Client: What chemical problem does this site pose?

Consultant: The target, a DUF2007 domain-containing protein from Actinomycetota, presents a largely helical surface where leucines and an isoleucine lie among acidic side chains. A binder must cover the greasy patch while accommodating the charges around it.

Client: Here is the target: MSGTGPDLTVLEVVPTEAEAELICSLLQDAGIPAMQRQTTMGGGAADGFPAGGPREILVRAEQLSRARETLERQQRGAG

And the starting nanobody: QVQLVEYGGGSVQAGGYLRLSCVASGSIASPAATGWYRQAPGKERELVASIFSRGSTKYADSVKGRFTISRDNAKNTVYLQMNSLKPEDTAVYYCAAVIRRNRLTVYWGQGTQVTVSS

Predicted complex (target, then binder):
Amino acid sequence: MSGTGPDLTVLEVVPTEAEAELICSLLQDAGIPAMQRQTTMGGGAADGFPAGGPREILVRAEQLSRARETLERQQRGAG
Amino acid sequence: QVQLVEYGGGSVQAGGYLRLSCVASGSIASPAATGWYRQAPGKERELVASIFSRGSTKYADSVKGRFTISRDNAKNTVYLQMNSLKPEDTAVYYCAAVIRRNRLTVYWGQGTQVTVSS
Repeated sequence: MSGTGPDLTVLEVVPTEAEAELICSLLQDAGIPAMQRQTTMGGGAADGFPAGGPREILVRAEQLSRARETLERQQRGAG
Repeated sequence: QVQLVEYGGGSVQAGGYLRLSCVASGSIASPAATGWYRQAPGKERELVASIFSRGSTKYADSVKGRFTISRDNAKNTVYLQMNSLKPEDTAVYYCAAVIRRNRLTVYWGQGTQVTVSS
């Protein structure tokens, strides 16, 4: 049984690795396994895109709705 | 609009302490997560502490046992208590908050300088 199977899906795309790190940590704290990856090679050579971005935030497809609901609940007081 | 402002930076001697504050304004009362980052000249920005809406926390190994992140929801403020400071802690410290509006976004403060002299 694969724990990292083909059922991963993109929750969000963010500009930098630093931002992805905080969001992945947030999801993991909520019990939602999450990972990040580079979306493409960027705009050119390795030095053409700052800060290691953009990054995809990935969750299991079966948890996508839960991830979004969790983020909405945690944001309710902010409006 | 969302605005974060850091306070409490300054210069201290090694072994000293500082407490940073990250004050949120606008319509963000409770971000889903707040993190403290630091960036020394010529280095990449590094996440050093995180606090989540449930109150749990996470720290980089380099600051564990010396730094404590905490939150006062009534004041929309997140703190970073920095004890036993070392010269290698010298950096601009930034707070960041995870907010979802029409998309998931991380908002950043302007940063506050911390300088630790030996």

Consultant: Numbering runs sequentially along each chain, without an antibody scheme. All structures and changes in binding here are computed, and none is measured. Each mutant is built on and compared with the reference, the best design so far.

Client: What about Ser30Asp/Arg100Pro? In CDR1, Ser30 grazes the target's Gln74 and Gln75. In CDR3, Arg100 forms a salt bridge with Glu72 and a backbone hydrogen bond to Gln75.

Consultant: The pair comes out behind in the prediction. Asp30 packs on the target's Ala78, while Pro100 meets Leu71 and Gln75, keeping the hydrogen bond. The lost salt bridge may matter, but either substitution could be responsible.

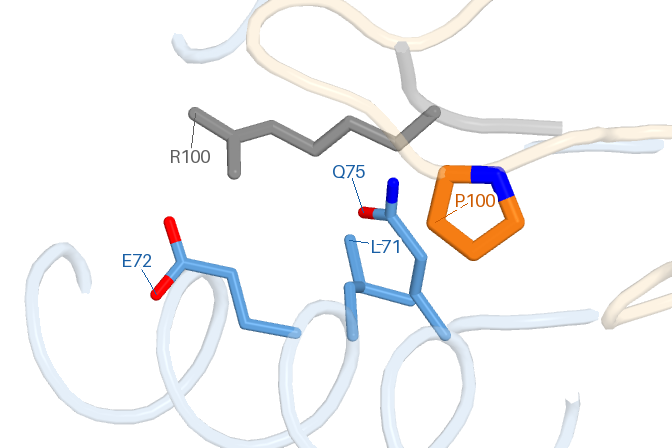
Arg100Pro beside Leu71, Glu72 and Gln75, with the old side chain gray, the new one orange and target residues blue. Each close-up shows one of several predicted models, with close polar atoms joined by dashes; the text counts only contacts that most of the models share.

Client: And Ala33Ile/Leu104Asn? CDR1's Ala33 rests on the target's Leu22 and Leu26, and CDR3's Leu104 on Glu12, Ile23 and Leu71.

Consultant: The modelled interface deteriorates sharply, and no reliable pose emerges. Isoleucine might crowd its site, or asparagine might be too polar for its neighbours.

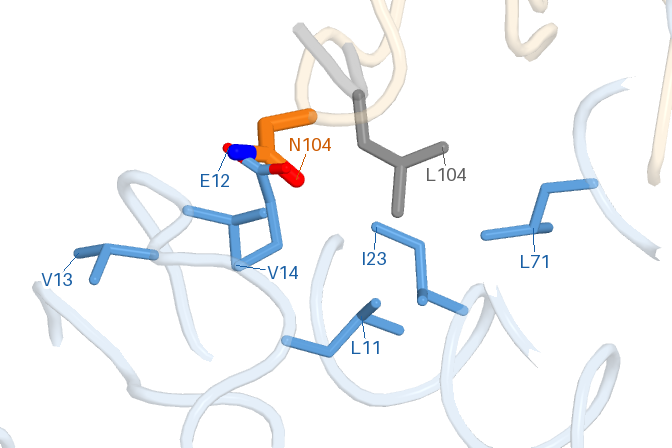
Leu104Asn overlaid on the reference pose, near target Glu12, Ile23 and Leu71.

Client: How does Ile28Thr/Arg100Tyr fare? Ile28 in CDR1 has no lasting target contact, while Arg100 pairs with Glu72.

Consultant: It is predicted to be advantageous and becomes the reference. Tyr100 lies against the target's Leu71 and Glu72 and keeps the backbone bond to Gln75, to which the binder's Ser30 now also bonds. Thr28 makes no steady contact. Ring packing plausibly outweighs the salt bridge, though neither substitution is isolated.

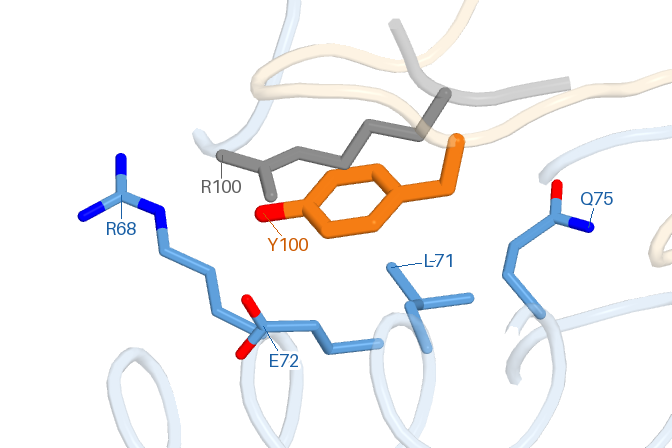
Arg100Tyr with target Arg68, Leu71, Glu72 and Gln75.

Client: Take Ala33Ser/Val106Phe. Ala33 sits on the two leucines, and CDR3's Val106 on the target's Glu19 and Ile23.

Consultant: This mutant is far less likely to bind, by the model, and its placement is uncertain. A hydroxyl against leucines could be costly, as could a bulky ring replacing valine.

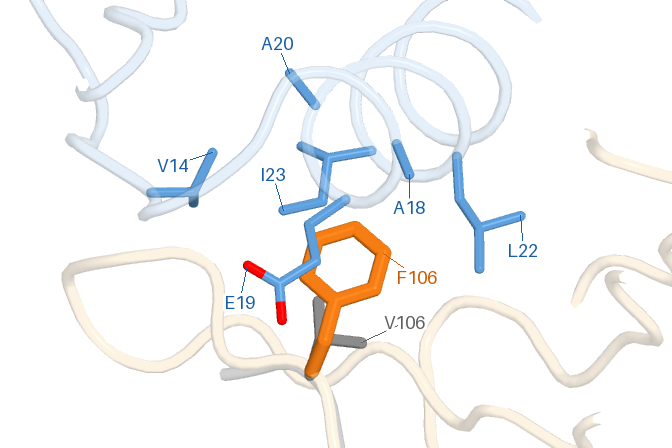
Val106Phe overlaid on the reference pose, near target Glu19, Leu22 and Ile23.

Client: What does Ala33Tyr do alone, against those same leucines?

Consultant: It is predicted to weaken binding greatly, with no dependable pose. I infer that the space beside the target's Leu22 and Leu26 fits a methyl group but not a ring.

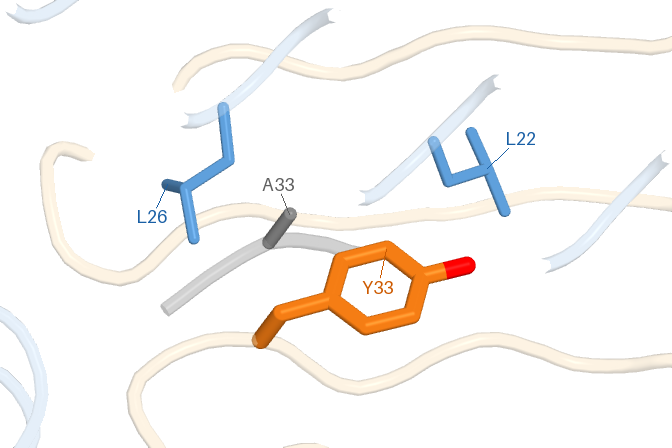
Ala33Tyr with target Leu22 and Leu26.

Client: And Ala29Tyr/Ala33Tyr? Ala29, also in CDR1, only brushes the target's Gln75.

Consultant: It falls far behind in the prediction, again without a settled pose. Tyr33 alone does as much, so we learn little about position 29.

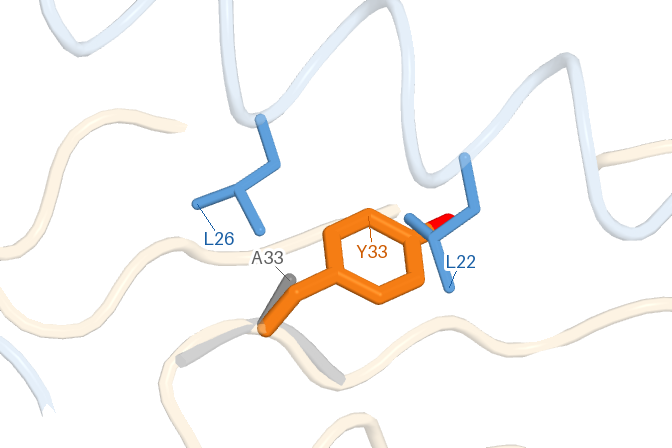
Ala33Tyr overlaid on the reference pose, with target Leu22 and Leu26.

Client: What about Ala32Ile? In the reference, this CDR1 alanine touches the target's Leu26.

Consultant: The modelled interface improves, making this the reference, with Thr28 and Tyr100 retained. Ile32 reaches the target's Gln74 and Gln75 as well as Leu26, and the binder's Ser30 gains a backbone-to-backbone hydrogen bond with Gly79. The larger hydrophobic side chain probably fills spare room between the helices.

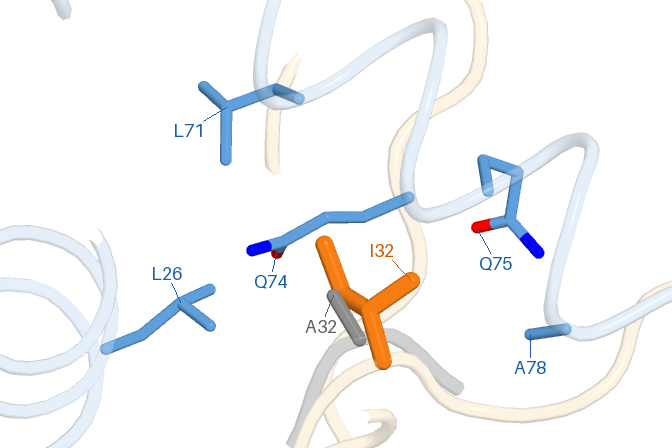
Ala32Ile among target Leu26, Leu71, Gln74, Gln75 and Ala78.

Client: Consider Ala33Lys/Leu104Arg. Ala33 now contacts just Leu26. Leu104 packs on Glu12, Ile23 and Leu71, and its backbone bonds to Glu12.

Consultant: Together they are predicted to be severely damaging, and the model cannot place the binder with confidence. Despite the acids nearby, both put long, charged side chains against nonpolar target residues, which may explain it.

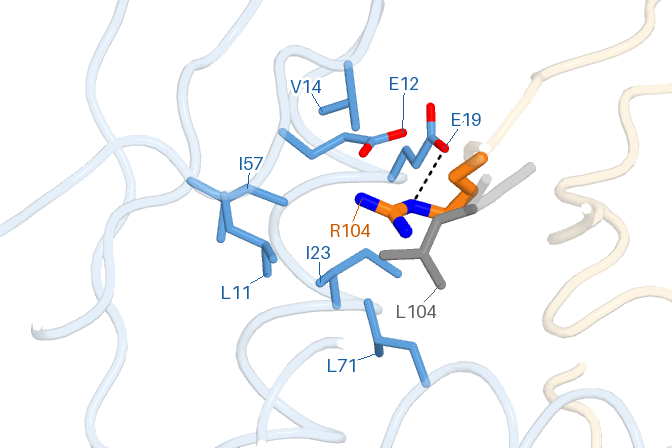
Leu104Arg near target Glu12, Glu19, Ile23 and Leu71.

Client: And Val106Asp, where valine covers the target's Glu19 and Ile23?

Consultant: Binding is predicted to weaken drastically, and no trustworthy pose remains. Aspartate resembles valine in size, so the likely trouble is negative charge beside Glu19 and lost hydrophobic cover for Ile23.

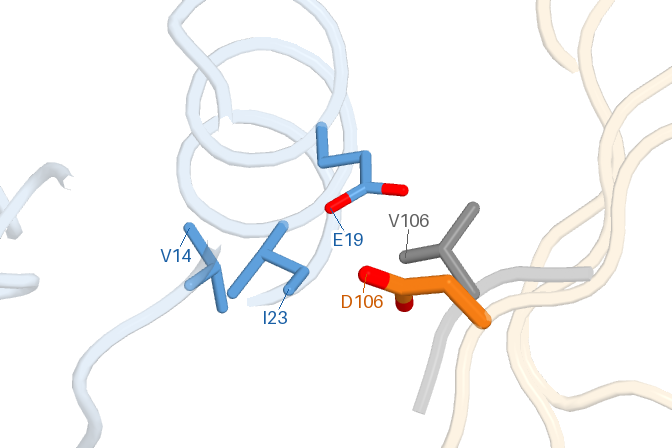
Val106Asp overlaid on the reference pose, with target Val14, Glu19 and Ile23.

Client: What of Lys58Ser/Leu104Tyr? CDR2's Lys58 skims the target's Ser25 and Gln28, and Leu104 lies against Glu12, Ile23 and Leu71.

Consultant: The prediction puts it far behind. Ser58 has no stable contact. Tyr104 still packs on Glu12 and Ile23 but loses Leu71 and the backbone bond to Glu12, and the Ser30 bond to the target's Gly79 disappears. A poorly fitting ring seems likely, though Ser58 may contribute.

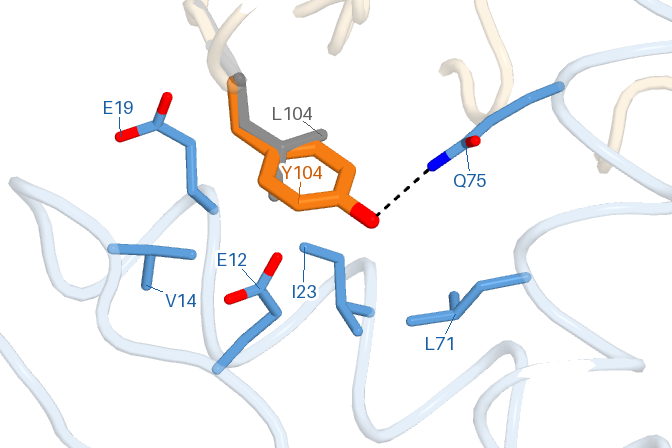
Leu104Tyr near target Glu12, Ile23 and Leu71, with the old binder overlaid on the new pose.

Client: How about Tyr100His? The tyrosine packs on the target's Leu71 and Glu72, with its backbone bonded to Gln75.

Consultant: It is predicted to be tolerated, with essentially no change, so Tyr100 stays. Histidine keeps the same contacts, suggesting that a flat ring matters more than the tyrosine hydroxyl.

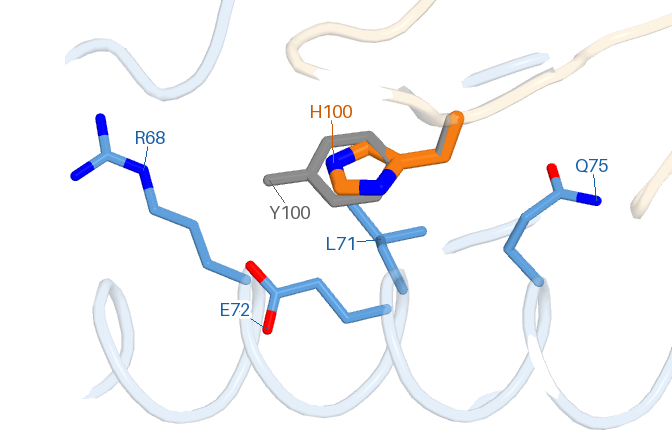
Tyr100His with target Arg68, Leu71, Glu72 and Gln75.

Client: And Tyr100Gly, removing that side chain altogether?

Consultant: By the model, it is less likely to bind. The backbone bond to Gln75 survives, and the binder's Arg101 now touches that residue, but packing on Leu71 and Glu72 vanishes. The binder's Ser30 also loses its bond to Gly79, and framework Tyr37 its contact with Leu22. The ring apparently helps seat the wider interface.

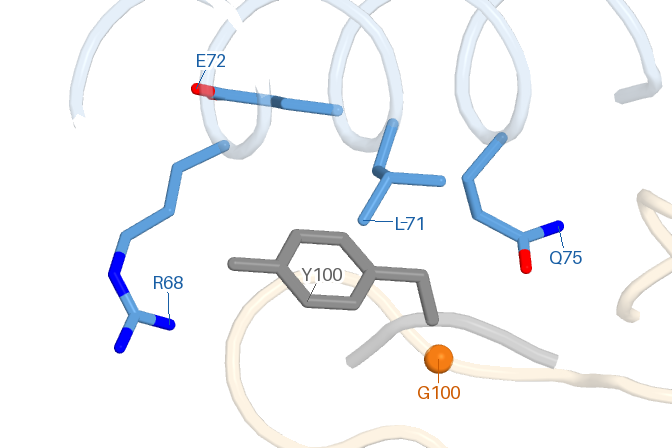
Tyr100Gly with target Arg68, Leu71, Glu72 and Gln75.

Client: What happens with Ser50Gly/Tyr100Asp? CDR2's Ser50 lightly contacts the target's Leu22, while Tyr100 covers Leu71 and Glu72.

Consultant: The modelled interface deteriorates badly. Gly50 has no steady contact, and Asp100 packs only on Gln75, without the backbone bond. Ser30 loses the target's Ala78 and Gly79, and Tyr37 loses Leu22. Repulsion from Glu72 may compound the missing ring, but Gly50 could share the blame.

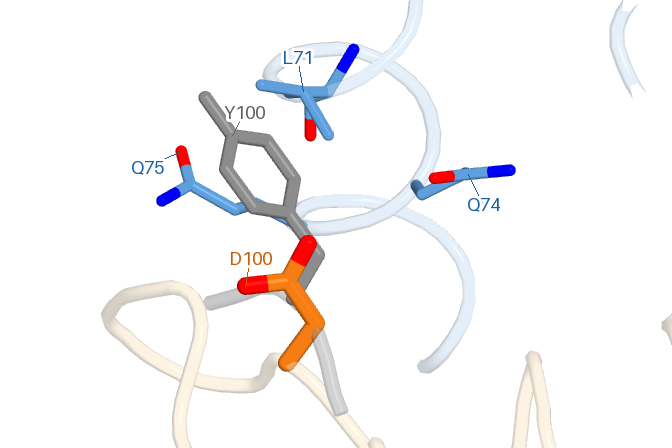
Tyr100Asp near target Leu71, Gln74 and Gln75, with the old binder overlaid on the new pose.

Client: And Ala33Phe/Ser56Leu? Ala33 touches the target's Leu26, and CDR2's Ser56 hydrogen-bonds to Asp29.

Consultant: The combination is predicted to be very damaging, leaving the pose undetermined. Phenylalanine probably crowds position 33 as tyrosine seems to, and a leucine side chain cannot hydrogen-bond to Asp29. Their shares cannot be separated.

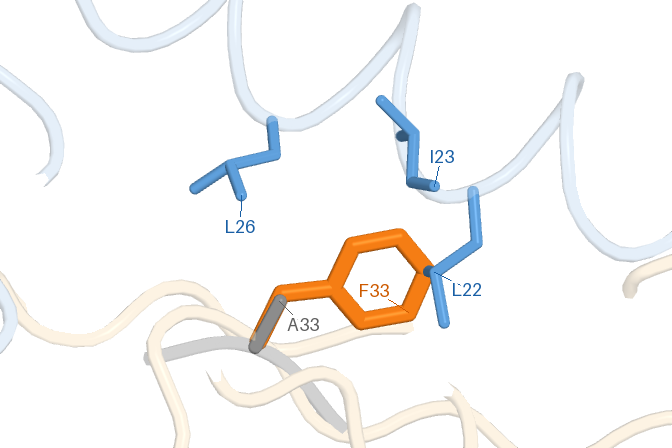
Ala33Phe overlaid on the reference pose, with target Leu22, Ile23 and Leu26.

Client: What about Arg54Lys? This CDR2 arginine forms a salt bridge with the target's Asp29 and a hydrogen bond to its backbone.

Consultant: It comes out level in the prediction, and Arg54 stays. Lys54 gives up both interactions and merely grazes Gln74, so the contacts do not explain the tie. Perhaps exposure to water makes that salt bridge worth little.

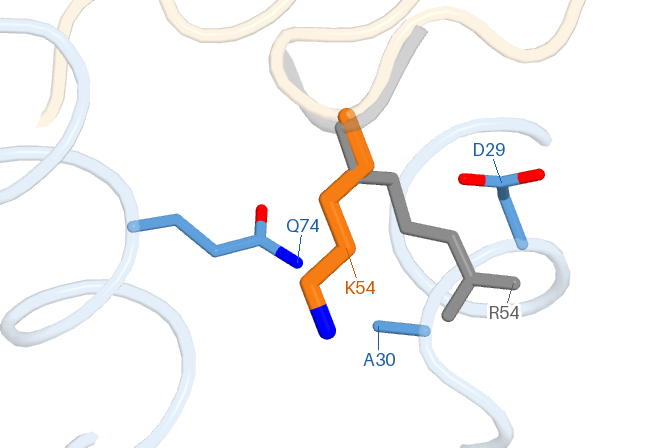
Arg54Lys with target Asp29, Ala30 and Gln74.

Client: And Val106Tyr, at the valine on Glu19 and Ile23?

Consultant: A large weakening of binding is predicted. Tyr106 keeps both contacts and adds a hydrogen bond to the backbone of Glu19. However, the binder's Ala33 loses Leu26, while Tyr37 and Val98 lose Leu22. The ring probably props the surfaces apart, costing more than the bond gains.

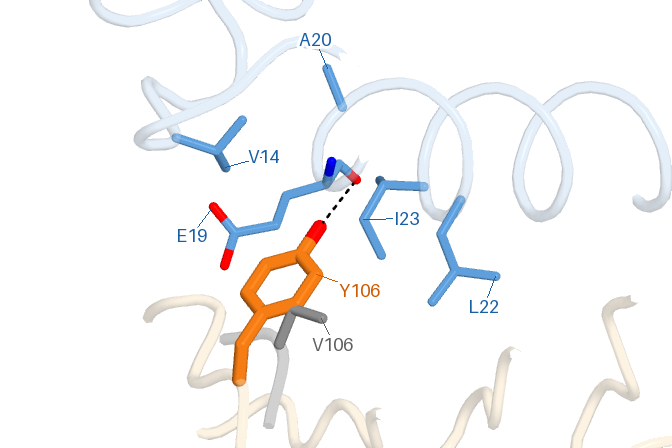
Val106Tyr among target Glu19, Leu22 and Ile23.

Client: Which design is best overall?

Consultant: The one carrying Ile28Thr/Ala32Ile/Arg100Tyr, which comes out far ahead of the start in the prediction and has a confidently modelled interface: QVQLVEYGGGSVQAGGYLRLSCVASGSTASPIATGWYRQAPGKERELVASIFSRGSTKYADSVKGRFTISRDNAKNTVYLQMNSLKPEDTAVYYCAAVIYRNRLTVYWGQGTQVTVSS

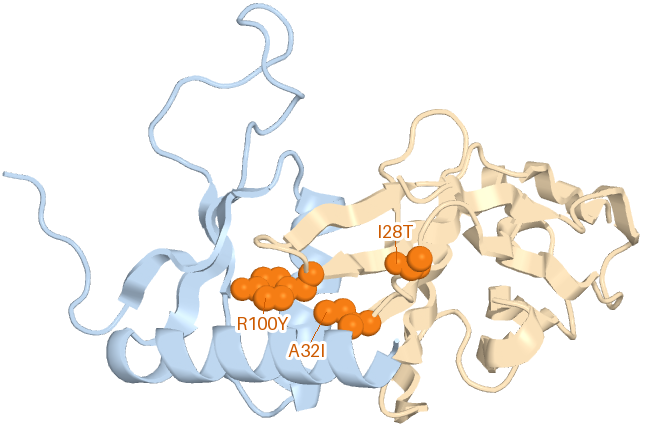
The final complex, target pale blue and binder pale orange, with side chains that differ from the start as orange spheres.

Client: So what does this target want from a binder?

Consultant: The predictions favor close nonpolar packing on its Leu22, Ile23, Leu26 and Leu71. On the binder, that means isoleucine at 32, a flat ring such as tyrosine or histidine at 100, little alanine at 33 and compact valine at 106. Leucine looks preferable at 104, although it is only ever replaced alongside another substitution.

The binder's Tyr37, Leu47, Phe52 and Val98 complete the packing. Around it, Arg103 pairs with the target's Glu12, Trp108 bonds to Glu19, Ser56 and Arg54 meet Asp29, and Ser30 holds the chain's end, though lysine does as well at 54.

The predictions argue against bulk at 33 or 106, acid at 106 and probably at 100, and stripping position 100 of its side chain. A new hydrogen bond appears to be a poor trade for loosening the hydrophobic centre.